# Side-chain substitutions in a minibinder against an NTF2 family protein

The target was a nuclear transport factor 2 (NTF2) family protein from Thermoleophilia.

Target sequence: MAGKSDVLRERYQQFSQGDLEGALSNWSDDFTWEGGDSEDMPGGGTHEGKDKAVQVLQQAVGAWDEFKLFADEFFEDGDTVVVLGHTEVKKGDQTAKLPVVHVWRFRGDEEVCRLQILTDTLQGARILGRA

Starting binder sequence: SEEEEEEEEEEPLKVFKELLKKYGAKTFADVLKAVIEFIDYLKKYLKENHGFFGGPLNEIKKTLEEELEKEEKQ

Predicted structure:
């Protein structure tokens, strides 16, 4: 019985298909994005409110010529779902596979109010010419 | 097989995979332990290679430690 995980699986599938409206449809108005590194990096820093979180998501994805996110395994307990995965990114001639951990916090059975993100921001920054 | 993976993998991805193997990555608690240790690795990796500040990683680690404490009290 992986109800919250199944909600997330559908959102990740919508994201992979380019359906951002669907992918973000269960984010709360007060949703908080925690990117795990400095605000100077794509996807970095802490951003409160759905509008800011959407902007930072667009920056993170838009920094790359290609960005693919793979949500490989889901671990659910209570209001928390931990997703293990990776991204495949491309900028010019350079490509990389970056580890990703997403920690989602649910409010009820459908709505998410928080995302905490871990990834290899140093490799990303180097490829993007920011380090 | 392993040569192909190692040639394309950066050190953090390899470390993450090793941590998942170390803890088994089968239960919520196992995954939390692996990710908590991975955060410690990332903080050192970022500091040693670029001087990045790891403040947001500390907050994520605290969240995961609190979740793990709940699991182990059960």
């Amino acid at each position: 019985m992986a109800g919250k995980s199944d909600v997330l699986r559908e959102r990740y599938q919508q994201f992979s298909q380019g359906d951002l409206e669907g992918a973000l449809s269960n984010w709360s108005d007060d949703f908080t994005w925690e990117g795990g590194d400095s605000e100077d990096m794509p996807g970095g820093g802490t951003h409160e409110g759905k509008d800011k979180a959407v902007q930072v998501l667009q920056q993170a994805v838009g920094a790359w010529d290609e960005f693919k996110l793979f949500a490989d395994e889901f671990f659910e307990d209570g209001d928390t779902v931990v997703v293990l995965g990776h991204t495949e990114v491309k900028k010019g001639d350079q490509t990389a596979k970056l580890p990703v951990v997403h920690v989602w916090r649910f409010r009820g059975d459908e709505e998410v109010c928080r995302l905490q993100i871990l990834t290899d921001t140093l490799q990303g920054a180097r490829i993007l010419g920011r380090a | 097989s392993e040569e192909e993976e190692e040639e394309e993998e950066e050190e953090p991805l390899k470390v993450f995979k090793e941590l998942l193997k170390k803890y088994g990555a089968k239960t919520f608690a196992d995954v939390l332990k692996a990710v908590i240790e991975f955060i410690d690795y990332l903080k050192k990796y970022l500091k040693e290679n670029h001087g990045f500040f790891g403040g947001p990683l500390n907050e994520i680690k605290k969240t995961l430690e609190e979740e793990l404490e709940k699991e182990e009290k059960q």

All structures and effects on binding were computed, and none was tested by experiment.

## Helices 2 and 3 against the target

The first candidate combined binder substitutions F28L and L64I and was strongly disfavored by the calculation. In the starting design, F28 on helix 2 lay against target F75, E76, D77, T80 and V82, while L64 on helix 3 touched target V103. The variant could not be placed reliably. Losing the broad aromatic ring may have mattered, but the two effects could not be separated.

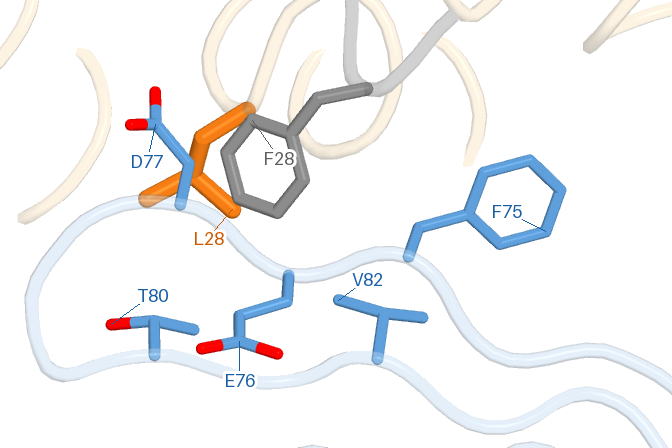
F28L beside target F75, E76, D77, T80 and V82, with the old side chain gray, the new one orange and target residues blue. Here and below, any dashes link polar atoms that lie close in one sampled model; some don't hold up in repeat predictions, and the text doesn't count them.

N49K, on helix 2, ranked lower than the incumbent, which was still the starting design. Both asparagine and lysine rested on target L122, so the contacts did not explain the decline. Repulsion from nearby target R126 was one possibility.

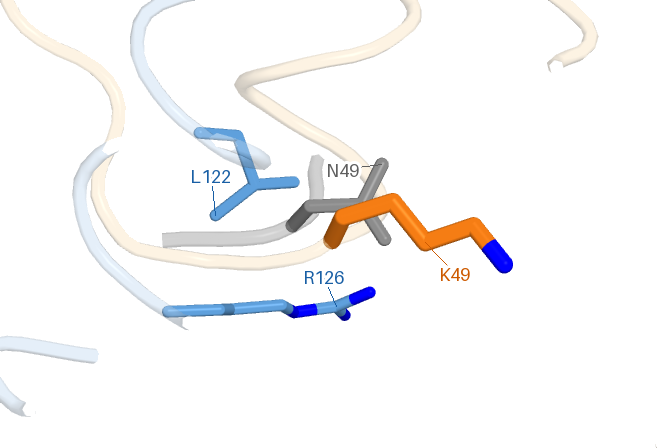
N49K with target L122 and R126.

T63H was predicted to be severely damaging. The threonine on helix 3 had packed against target Q116 and hydrogen-bonded to it, whereas histidine gave no dependable binding arrangement. Its rigid ring may have been unable to reproduce that geometry.

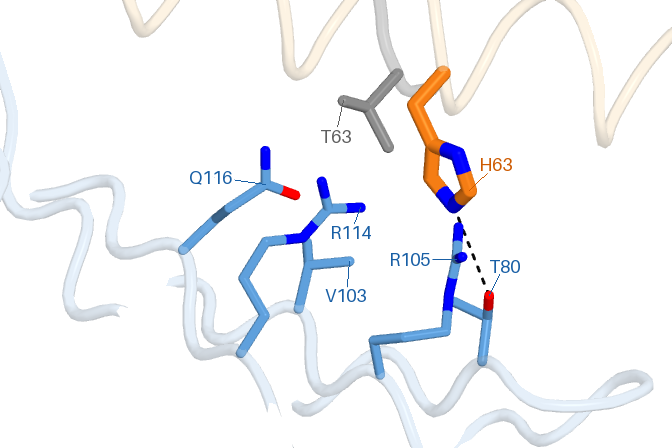
T63H with target T80, V103, R105, R114 and Q116.

L64Y ranked far lower. Leucine had met target V103, and with tyrosine the binder's placement became uncertain. A larger, polar-tipped ring may have fitted poorly between the helix and the target's sheet.

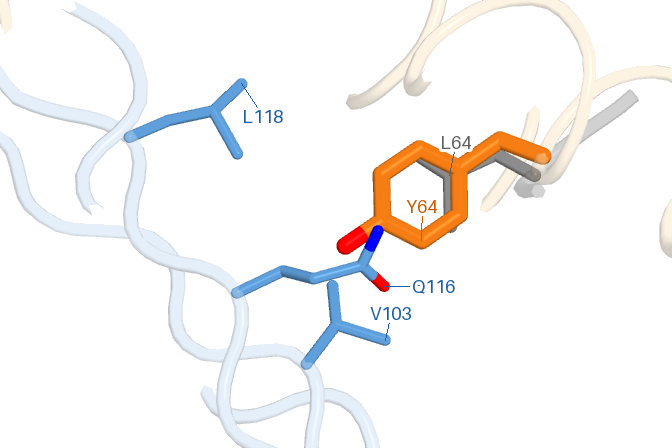
L64Y, overlaid on the earlier design's pose, with target V103, Q116 and L118.

## The N-terminal loop and the sheet-facing helices

E8W was favored by the calculation and was carried forward in a new incumbent. Glutamate in this binder loop had formed a salt bridge with target K97. Tryptophan made no persistent target contact, and binder E10 also lost its packing against target Q123. The contacts therefore left the gain unexplained.

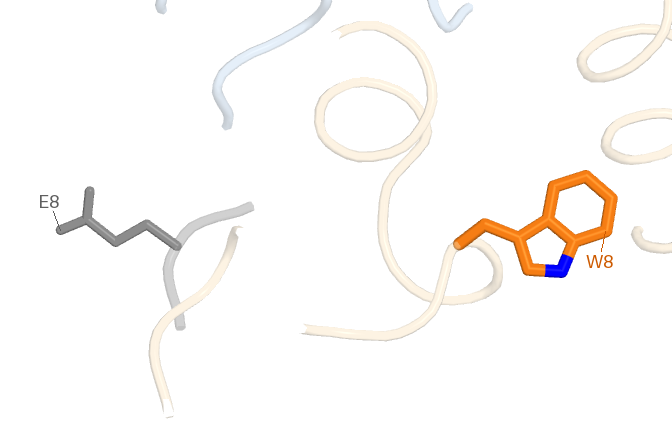
E8W, with the old binder overlaid on the new pose and no target residue near enough to draw.

The candidate pairing L32I with T63V was predicted to bind much more weakly. Binder position 32 only grazed target V82 with either side chain. V63 still packed against target Q116 but lacked the hydroxyl for the hydrogen bond, and binder E10 regained contact with target Q123. The lost bond was a plausible cause, although L32I could have contributed.

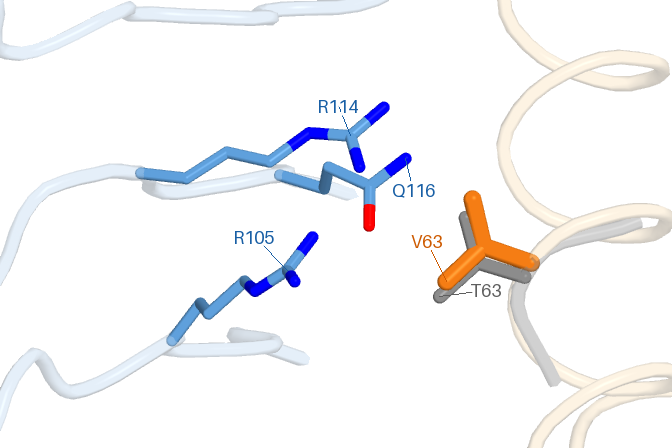
T63V with target R105, R114 and Q116.

F16W, on helix 1, was strongly disfavored. Phenylalanine had covered target P99 and V101, and tryptophan kept both while also reaching L84. The added contact did not explain the decline, though the bulkier ring may have strained the fit.

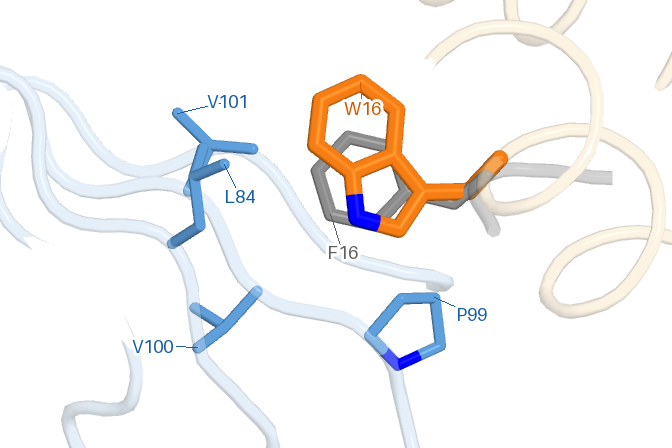
F16W with target L84, P99, V100 and V101.

F28D was predicted to weaken binding greatly, and no reliable complex emerged. It removed the ring that had spanned target F75 and V82 and introduced a negative charge at a site facing target E76 and D77. Lost packing and repulsion were both plausible, and the former would also fit the earlier F28L result.

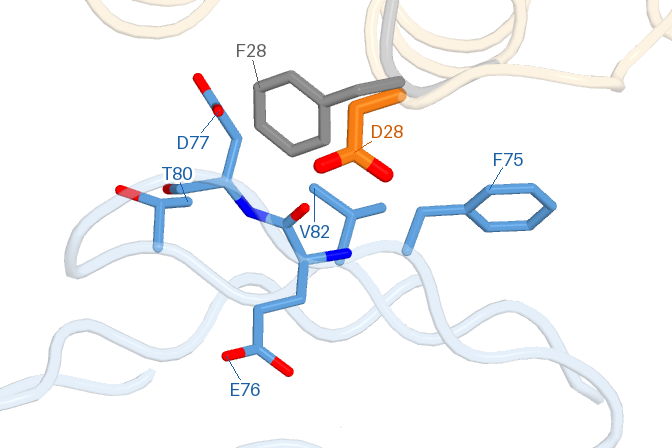
F28D, overlaid on the earlier design's pose, with target F75, E76, D77, T80 and V82.

F52H together with T63V ranked far lower. Binder loop residue F52 had leaned on target S38, whereas histidine only brushed target D37. V63 again lost the hydrogen bond to target Q116. Elsewhere, binder F16 gained target L84 and binder F28 lost target E76. A second decline involving T63V pointed toward the hydrogen bond, but neither candidate isolated that substitution.

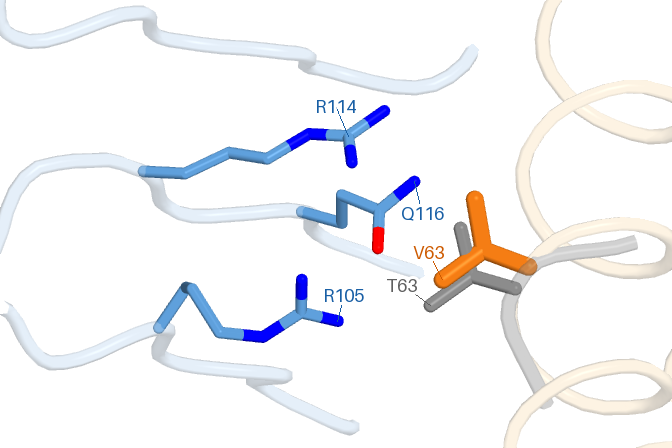
T63V, from the candidate also carrying F52H, with target R105, R114 and Q116.

The calculation strongly disfavored N49M. Asparagine had touched target L122, and although methionine might seem a natural partner for leucine, the variant had no trustworthy placement. Taken with N49K, this suggested that the position suited a short polar side chain better than a long one.

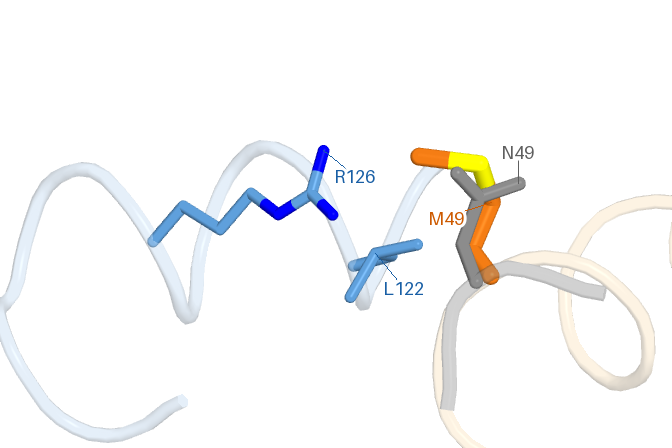
N49M with target L122 and R126.

## Along helix 3

P56Y with T63E was predicted to strengthen binding, and both joined W8 in the incumbent. Proline had touched target G36. Tyrosine spread across target E34, G36, D37 and I117 and hydrogen-bonded to the backbones of E34 and I117, while its own backbone bonded to D37. E63 preserved the hydrogen bond to target Q116 and added a salt bridge to target R114. Binder P12 and V31 also gained packing against target P99 and V82, respectively. Either the ring's wider reach or the new charge pair could have helped, and neither was tried alone.

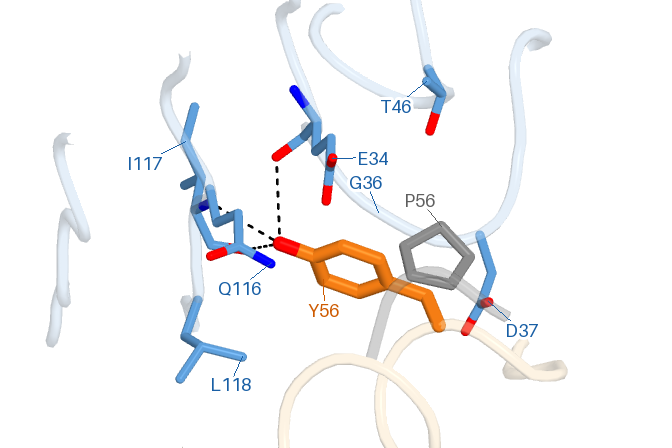
P56Y with target residues including E34, G36, D37 and I117.

G51V plus I60Q was predicted to bind more weakly. Binder position 51 stayed in marginal contact with target L122. I60 had sat against target Q116 and L118, but glutamine only skimmed these and I117. Binder Y56 lost its packing on target I117, and binder E67 lost a hydrogen bond to target T80 and a salt bridge to R105, although binder N49 gained a hydrogen bond to target R126. A polar residue at 60 may have loosened helix 3, but an effect of replacing the flexible loop glycine could not be excluded.

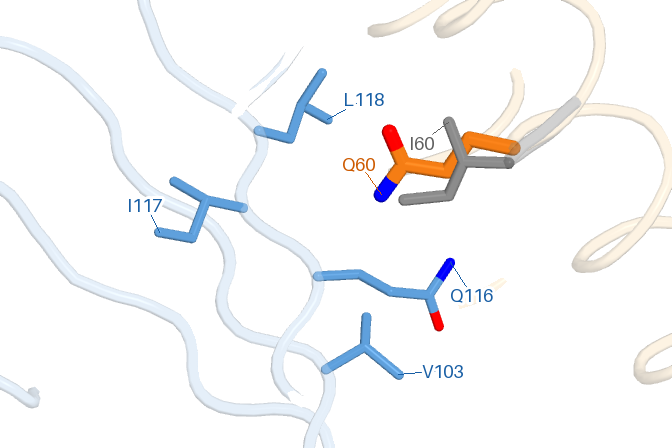
I60Q with target V103, Q116, I117 and L118.

E63I ranked far below the incumbent and yielded no credible bound structure. Isoleucine could supply neither glutamate's salt bridge to target R114 nor its hydrogen bond to Q116. Across threonine, histidine, valine, glutamate and isoleucine, the position appeared to need a suitably placed side-chain oxygen.

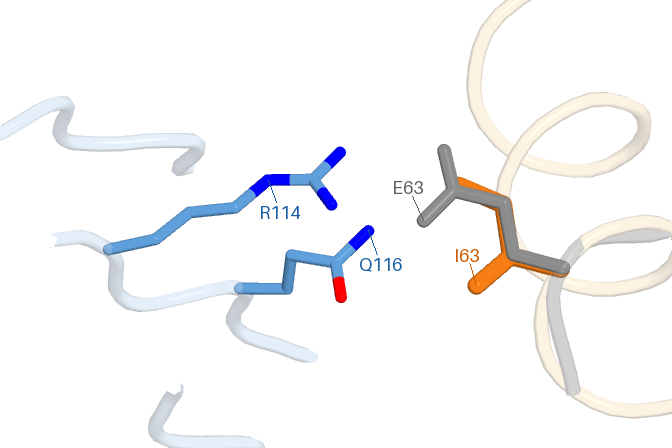
E63I, overlaid on the earlier design's pose, with target R114 and Q116.

E71K was predicted to be advantageous and entered the incumbent alongside W8, Y56 and E63. Glutamate had held a negative charge close to target D77, whereas lysine packed against that aspartate and formed a salt bridge. Turning repulsion into attraction was the likely source of the gain.

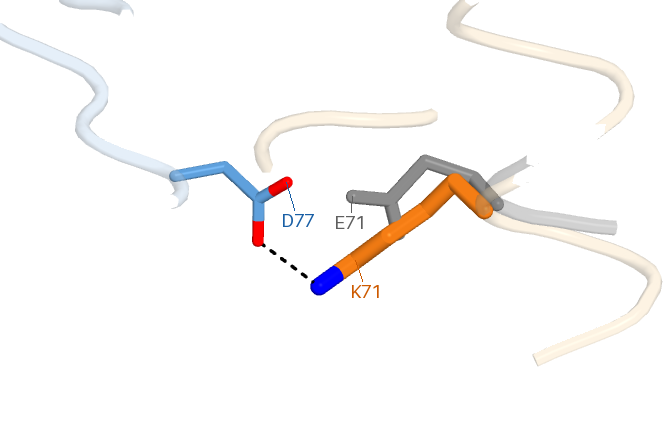
E71K with target D77.

## Around target P99 and V103

L13E, on helix 1, was predicted to be tolerated, ranking about level with the incumbent, and was not carried forward. Glutamate retained leucine's contacts with target K97 and P99 and added a salt bridge to K97. However, binder K17 now lay near the like charge of K97, and binder F16 and F38 lost their packing against P99. These gains and losses may have canceled.

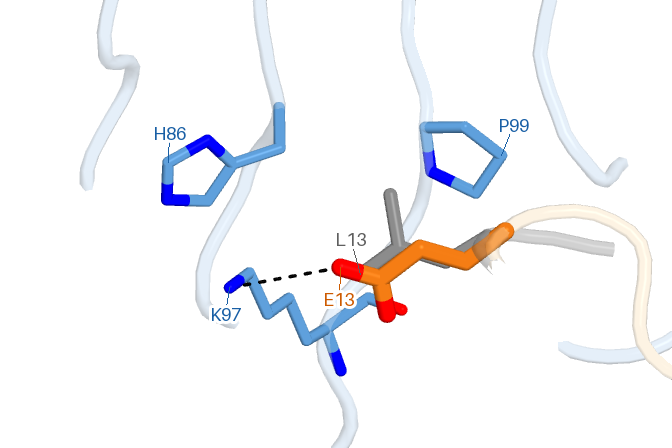
L13E with target H86, K97 and P99.

P12A was predicted to be highly damaging. Proline had fitted against target P99 and D120, while alanine scarcely reached P99. Binder Y45 lost its hydrogen bond to target D120 and its packing against D120 and L122. Meanwhile, binder W8 met D120, and binder E9 met target A96 and K97. This rearrangement suggested that the rigid proline helped organize the neighboring interface.

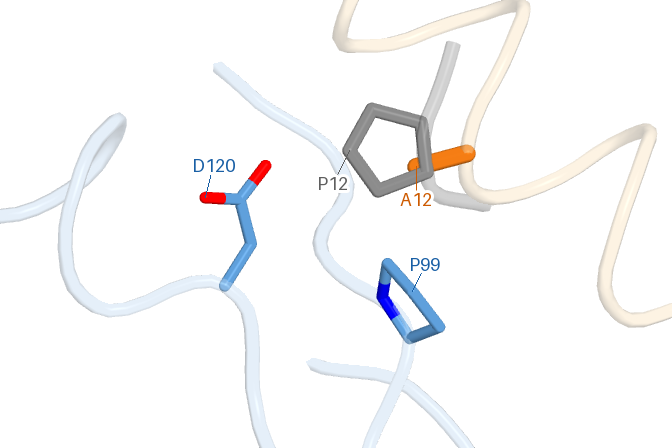
P12A with target P99 and D120.

L64E was strongly disfavored, leaving the binder without a well-defined position on the target. L64 had no persistent target contact in this incumbent, so direct contacts did not explain the result. Together with L64Y, and more tentatively the paired L64I, it suggested that leucine's shape and hydrophobicity supported the packing of helix 3.

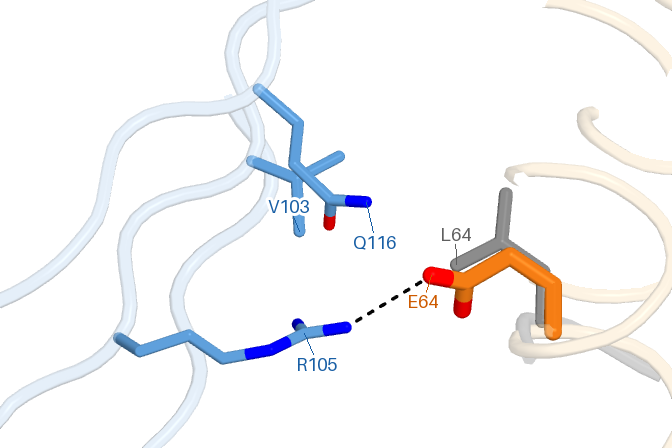
L64E with target V103, R105 and Q116.

## The whole interface

The best design carried E8W, P56Y, T63E and E71K. It ranked far higher than the starting design, and its interface was predicted with confidence.

Final binder sequence: SEEEEEEWEEEPLKVFKELLKKYGAKTFADVLKAVIEFIDYLKKYLKENHGFFGGYLNEIKKELEEELEKKEKQ

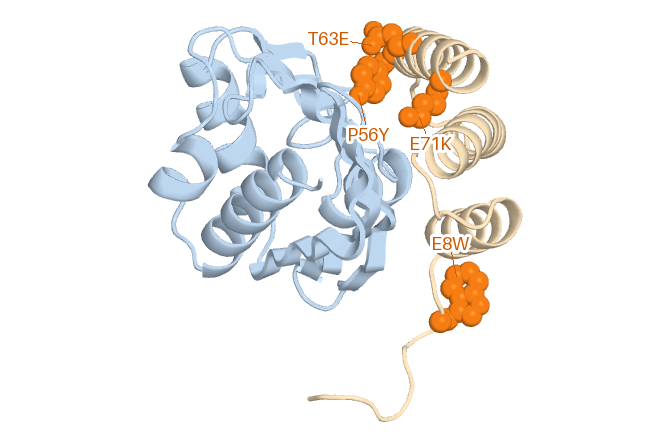
The final complex, with the target pale blue, the binder pale orange and side chains that differ from the start as orange spheres.

The predictions favored a closely fitted hydrophobic center: binder F28 against target F75 and V82, F16 over L84, P99 and V101, and P12 against P99 and D120. They also favored keeping leucine at 64, a short polar residue at 49 and, less certainly, isoleucine at 60 against target L118.

Along helix 3, they favored complementary polar groups: glutamate at 63, which in the final model engaged target R105, R114 and Q116, and lysine at 71 opposite target D77. Tyrosine at 56, reaching the backbones of target E34 and I117, was favored in combination with E63. Away from that helix, W8 helped for no evident reason, and position 13 tolerated a charge.

The predictions argued against enlarging F16, shrinking P12 or F28, lengthening N49, placing tyrosine or glutamate at 64, putting histidine or a nonpolar residue at 63, and pointing an acidic side chain at target D77.